# A nanobody against a bacterial DUF4440 protein

The starting design is a nanobody that lays its CDR3 loop across strands and a helix of a bacterial DUF4440 domain-containing protein, while CDR1, CDR2 and the framework cradle a neighboring target loop. Every structure and binding outcome here is computed, not measured.

Target: MTRASCEPARTTDPDLVAIRDELASREPVFHRPEWGTTRADFDRMLAGCFWETGASGRRYSRAFVLDELERRYASPPLDDDWESCDFHCQRLADDLYLLTYSLRQGARETRRSTIWQRAGSEWKIVFHQGTIVQDA

Starting nanobody: EVQLVESGGGLVQAGGSLRLSCAASGFSVSYANAYWYRQAPGKEREWVAAISFSGGTKYADSVKGRFTISRDNSKNTVYLQMNSLKPEDTAVYYCNVFYLADSMVEISYWGQGTQVTVSS

Folding the sequences together gives this model.
Amino acid sequence: MTRASCEPARTTDPDLVAIRDELASREPVFHRPEWGTTRADFDRMLAGCFWETGASGRRYSRAFVLDELERRYASPPLDDDWESCDFHCQRLADDLYLLTYSLRQGARETRRSTIWQRAGSEWKIVFHQGTIVQDA
Amino acid sequence: EVQLVESGGGLVQAGGSLRLSCAASGFSVSYANAYWYRQAPGKEREWVAAISFSGGTKYADSVKGRFTISRDNSKNTVYLQMNSLKPEDTAVYYCNVFYLADSMVEISYWGQGTQVTVSS
Repeated sequence: MTRASCEPARTTDPDLVAIRDELASREPVFHRPEWGTTRADFDRMLAGCFWETGASGRRYSRAFVLDELERRYASPPLDDDWESCDFHCQRLADDLYLLTYSLRQGARETRRSTIWQRAGSEWKIVFHQGTIVQDA
Repeated sequence: EVQLVESGGGLVQAGGSLRLSCAASGFSVSYANAYWYRQAPGKEREWVAAISFSGGTKYADSVKGRFTISRDNSKNTVYLQMNSLKPEDTAVYYCNVFYLADSMVEISYWGQGTQVTVSS
């Protein structure tokens, strides 16, 4: 009948709002062709140590992700309907930030966590994890 | 384990029809973009049809009006209805999907293919 009443009310520290908004403009990563569509572009976005845990709990290496992105962008284009919301940013260390948000793709909702590293004037992804939101 | 298994191929006379099936296991086709490709002997693999997870479809010019891609989420299966078949449609037909739900990137899977032979 009702969802769990324990949902957090998380507010981004005012000092981090500009960083939150910048990182939010890049998410969902790889679904934003304005940031790049080639393997070389994606390689620049990922830290050398990057890996991810998918929403299923399966783990994906950096090389595997780059191979899949190359395959995706070589395929005939289809509609890429997504909506993101609920962004929150937390500073973990100098030049290291945790960005969390909700992502809807069709009927499916996931919670996403991305660890971003600022490298000079660039941003690189260190780690990503998704979790499926269940309606129960 | 994720699997895609194509079926429904065979030998058919020109002008005939076939319905190919791509049955998925290990993920839901309702969260996948699906493609049909074909490859004739000695030729490059070519794209035939696509259906997005939201239901939008696209077709190669060579099959438009004759082929229809569809999906039945309750059977976890993608279909290719092929009508008015021509000898040049002879090929191995492959199902390819990009599953949206797991990684930051869609994960691609391929079936092993089903042979379609159109005799004149």

Numbering runs sequentially along each chain, without an antibody scheme. Mutations are always in the binder, and the starting design is the first lead.

## CDR3 and the target helix

The first variant changes F to P at position 98 and E to D at position 106. F98 rests against target R71, R72 and S75, and E106 forms a salt bridge with R72. Predicted affinity falls sharply, and no reliable binding mode emerges. Both mutations may weaken the hold on R72, and proline could also distort the base of CDR3.

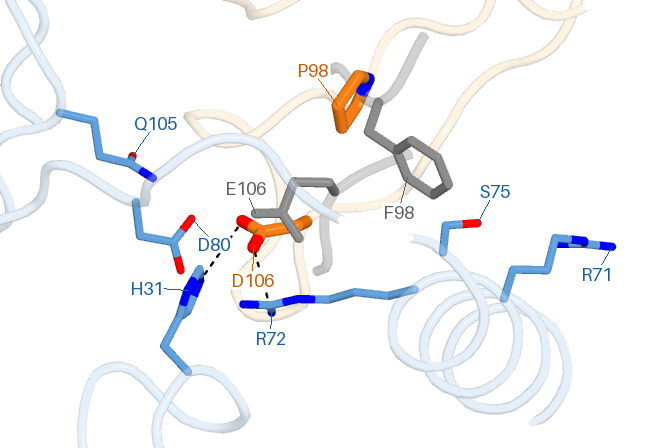
Positions 98 (F to P) and 106 (E to D) near target R71, R72 and S75, with old side chains gray, new ones orange and target residues blue. Dashes in these pictures mark polar contacts in a single prediction; the discussion ignores those that don't recur across predictions.

Next come D to N at position 102 and E to R at position 106. D102 hydrogen-bonds to target A55, S56 and Y60, while E106 pairs with R72. This variant is far inferior by the score, and its placement is uncertain. Asparagine may disrupt the hydrogen bonding, and arginine could repel R72.

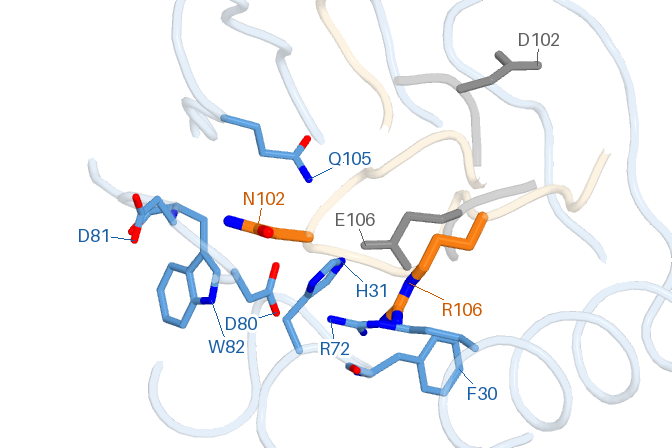
Positions 102 (D to N) and 106 (E to R), overlaid on the earlier pose, with target H31, R72 and D80.

## CDR1 and its neighbors

Changing Y to N at position 31 and L to R at position 100 alters a contact with target R108 and a residue that only grazes Q105 and R108. Predicted affinity is essentially unchanged. N31 has no stable partner, R100 meets Q105, and the binder's A101 backbone gains a hydrogen bond to R112. Losses and gains may cancel, and the current lead stays.

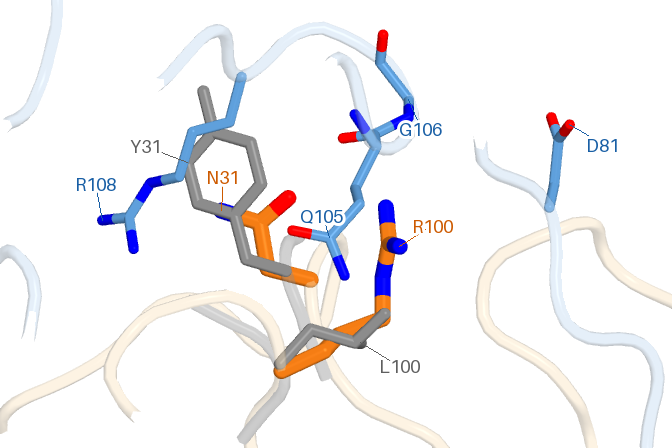
Positions 31 (Y to N) and 100 (L to R) with target Q105 and R108.

Another variant changes N to Y at position 33, Y to S at position 35 and S to Y at position 52. All three original residues touch target L78, and Y35 also hydrogen-bonds to the P76 backbone. Predicted affinity decreases greatly. The nanobody shifts: Y33 meets target R108, Y52 reaches I132, and S35 has no consistent contact. Dismantling the cradle around P76 and L78 is the likely cost.

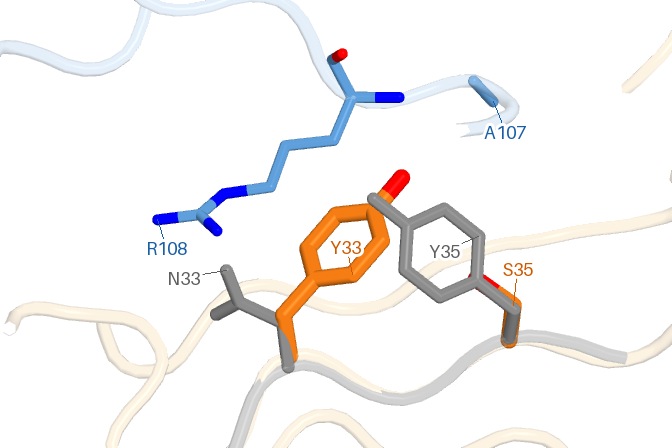
Positions 33 (N to Y) and 35 (Y to S) with target A107 and R108, the old binder overlaid on the new pose.

## Along CDR3

Here the mutations are Y to E at position 31, D to P at position 102 and V to I at position 105. The originals contact target R108, the A55 region, and V65, E68 and L69, respectively. The combination is predicted to impair binding. E31 scarcely reaches R108, I105 adds F64, and P102 touches A55 and I132 without hydrogen bonding. The binder's S103 also loses its bond to E52, so lost polar contacts probably outweigh the added packing.

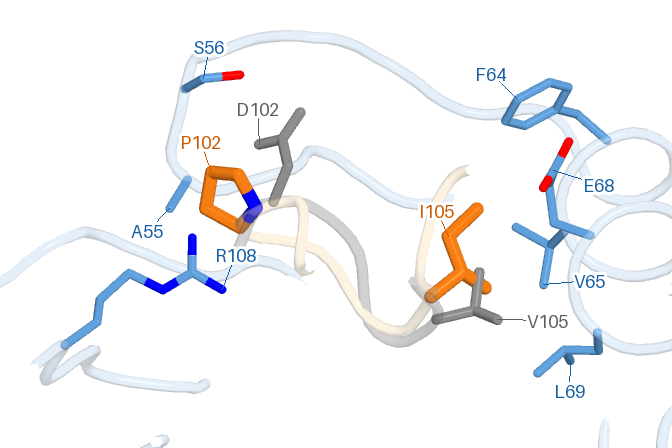
Positions 102 (D to P) and 105 (V to I) with target A55, S56, F64 and V65.

The following variant changes L to F at position 100, V to I at position 105 and S to Y at position 108. L100 brushes target Q105 and R108, V105 lies against the helix, and S108 hydrogen-bonds to E68. Predicted affinity falls steeply, with no dependable pose. Tyrosine may fit poorly beside E68, but no single mutation can be blamed.

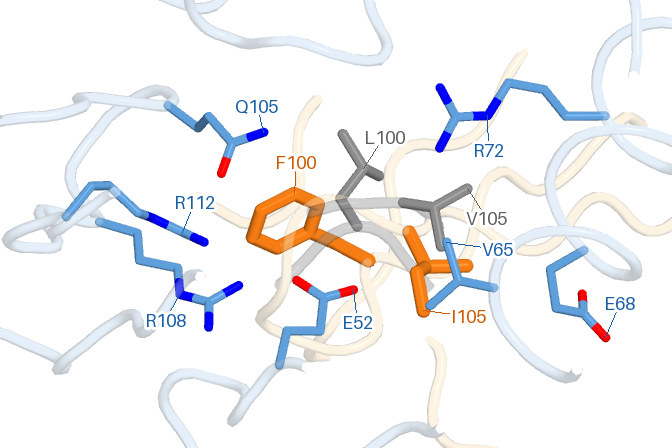
Positions 100 (L to F) and 105 (V to I) with target V65, E68 and Q105.

Now N changes to Y at position 33, M to Y at position 104 and E to W at position 106. N33 touches target L78, M104 occupies a pocket lined by V29, F30, F50, E52 and H128, and E106 pairs with R72. Predicted affinity rises, and this becomes the current lead. Y33 hydrogen-bonds to target D80, Y104 bonds to E27 and reaches I125, and W106 contacts F30, H31, L69 and R72. Together, the rings and new hydrogen bonds apparently more than repay the lost salt bridge.

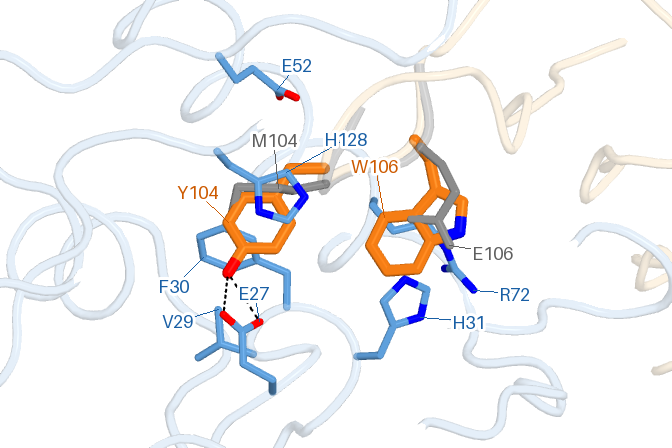
Positions 104 (M to Y) and 106 (E to W) with target E27, F30, H31, R72 and H128.

## CDR2 and the flanks of CDR3

On this lead, I changes to L at position 51 and F to Y at position 98. I51 only skims target L78, while F98 lies against R71, R72 and S75. The result is much inferior by the score. L51 remains marginal, and Y98 gains hydrogen bonds to S75 and the R71 backbone. These contacts do not explain the drop.

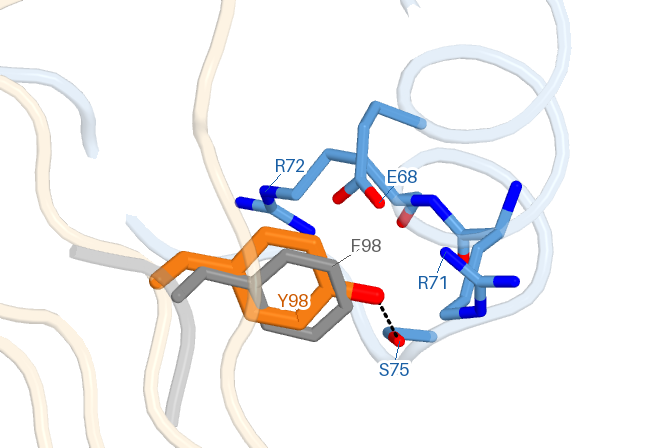
Position 98 (F to Y) with target R71, R72 and S75.

The next pair is F to I at position 53 and W to P at position 106. F53 touches target D81, Q105 and G106, and W106 touches F30, H31, L69 and R72. Predicted affinity increases, and both mutations carry forward. I53 keeps only D81, and P106 keeps H31 and R72, but the binder's Y99 and D102 gain hydrogen bonds to R108 and R112. Proline may hold CDR3 in a favorable shape.

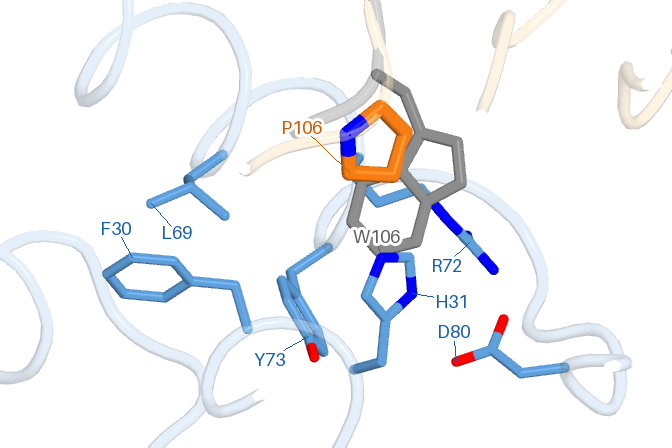
Position 106 (W to P) with target F30, H31, L69 and R72.

## Around target D80 and Q105

This variant changes Y to H at position 33, L to F at position 100 and A to G at position 101. Y33 contacts target R72 and L78 through D80, L100 grazes H31 and Q105, and A101 makes backbone hydrogen bonds to Q105 and R108. The set is predicted to improve binding and becomes the current lead. H33 keeps L78 and the D80 bond, G101 keeps its backbone bonds, and F100 settles against H31, D80 and Q105. The smaller neighbors may make room for phenylalanine, which earlier appeared in an inferior combination.

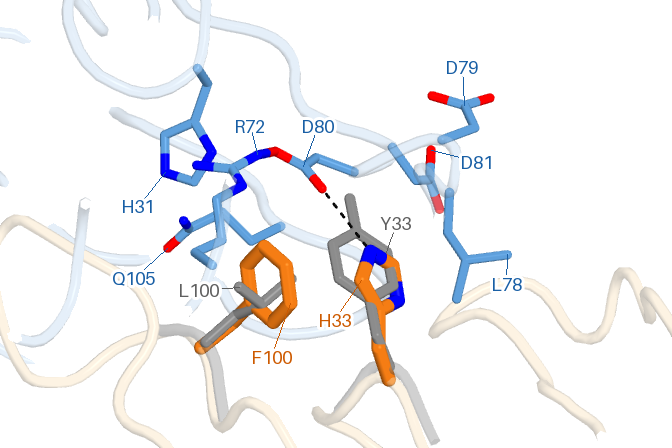
Positions 33 (Y to H) and 100 (L to F) with target H31, L78, D80 and Q105.

## The CDR3 tip and its supports

Next, G changes to Y at position 101, Y to P at position 104 and P to D at position 106. G101 bonds to target Q105 and R108, Y104 fills the pocket by E27, and P106 touches H31 and R72. Predicted affinity falls a long way. Y101 meets R108 and I132, and D106 restores a salt bridge to R72, but P104 loses E27, F50, E52 and I125. An underfilled pocket plausibly contributes.

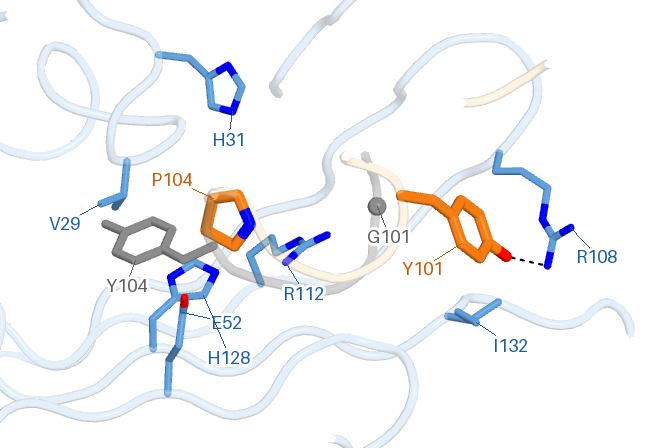
Positions 101 (G to Y) and 104 (Y to P) with target V29, E52, R108 and H128.

A further variant changes F to Y at position 100, D to F at position 102 and S to K at position 108. F100 contacts target H31, D80 and Q105, D102 bonds to A55, S56, Y60 and R112, and S108 bonds to E68. It is predicted to impair binding severely, and no trustworthy pose results. Phenylalanine cannot supply aspartate's side-chain hydrogen bonds, which is one possible cause.

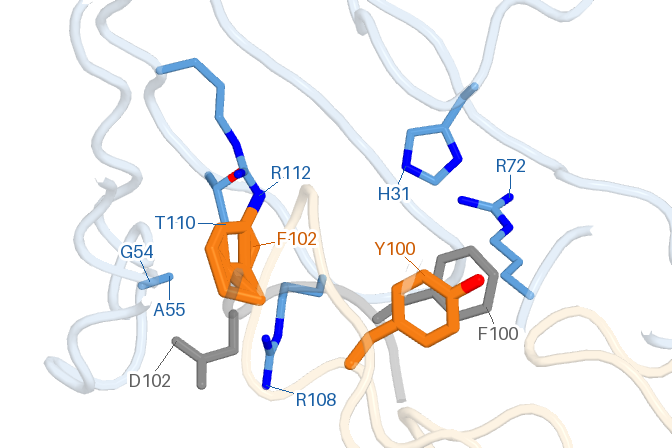
Positions 100 (F to Y) and 102 (D to F) with target H31, G54, A55 and R112.

## The target's loop and helix

The mutations here are H to M at position 33, S to M at position 52 and F to Q at position 98. H33 and S52 flank target L78, H33 bonds to D80, and F98 covers R71, R72 and S75. Predicted affinity decreases markedly. M33 retains only L78, M52 just brushes D79, and Q98 hydrogen-bonds to R72. The binder's Y35 also loses its P76 bond, suggesting a loosened cradle.

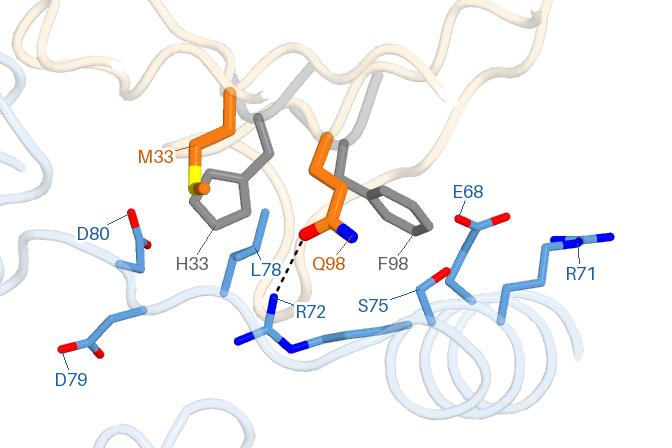
Positions 33 (H to M) and 98 (F to Q) with target R72, L78 and D80.

Changing I to V at positions 51 and 107 trims one residue with little target contact and another that touches Y60 and F64. The variant is level by the score, so the current lead stands. Valine preserves those contacts, suggesting that the extra carbons matter little.

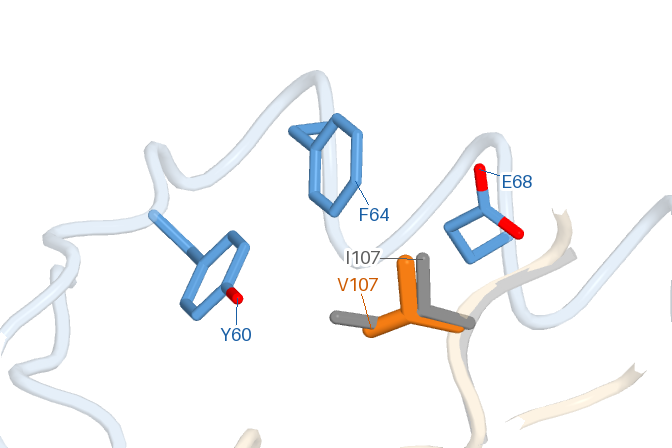
Position 107 (I to V) with target Y60 and F64.

Another pair changes F to L at position 98, against target R71, R72 and S75, and Y to W at position 104, in the pocket by E27. Predicted affinity falls substantially. L98 touches only R72, while W104 contacts V29, F30 and H128 but loses the bonds to E27 and E52. Leucine probably covers too little of the helix, and tryptophan may be too broad for the pocket.

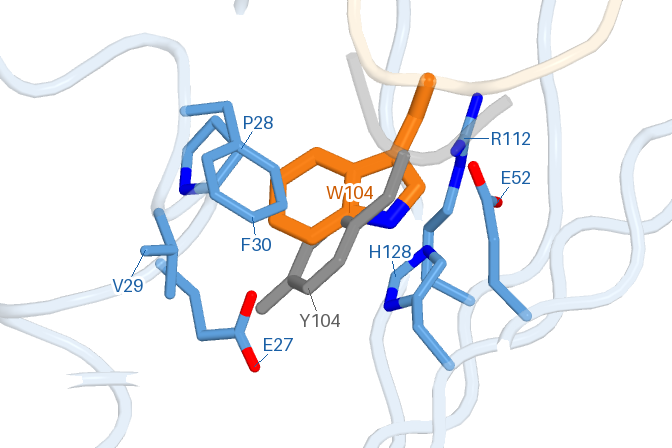
Position 104 (Y to W) with target E27, F30, E52 and H128.

## What the target wants

The best design carries H33, I53, F100, G101, Y104 and P106. It is far superior to the start by the score, and its interface is predicted with confidence.

Final nanobody: EVQLVESGGGLVQAGGSLRLSCAASGFSVSYAHAYWYRQAPGKEREWVAAISISGGTKYADSVKGRFTISRDNSKNTVYLQMNSLKPEDTAVYYCNVFYFGDSYVPISYWGQGTQVTVSS

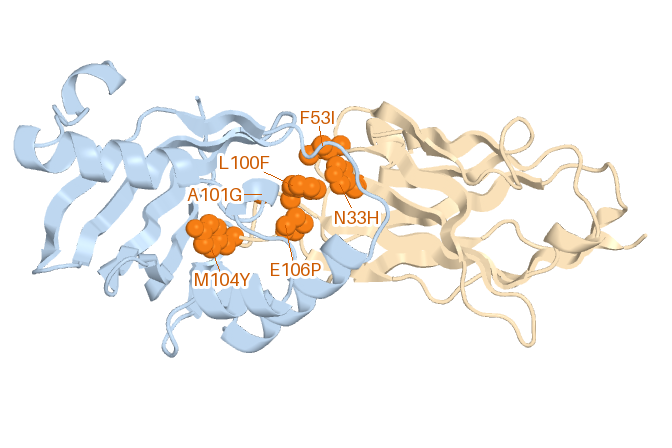
The final complex, with the target pale blue, the binder pale orange and side chains that differ from the start as orange spheres.

The predictions favor a CDR3 with F98 against the target's R72 helix, D102 bonding around A55, S56 and Y60, and Y104 filling the F30 pocket while reaching E27. They also favor an aromatic at binder position 100 beside a small 101, proline at 106, modest hydrophobic side chains at 105 and 107, and serine at 108 facing target E68. Around target P76 and L78, they favor the binder's Y35, a small residue at 52, and a side chain at 33 that can hydrogen-bond to D80.

The predictions argue against replacing binder F98, D102 or S108, putting proline or tryptophan at 104, or enlarging 52, while a salt bridge to target R72 appears dispensable. Because every variant combines mutations, these preferences for individual positions remain inferences.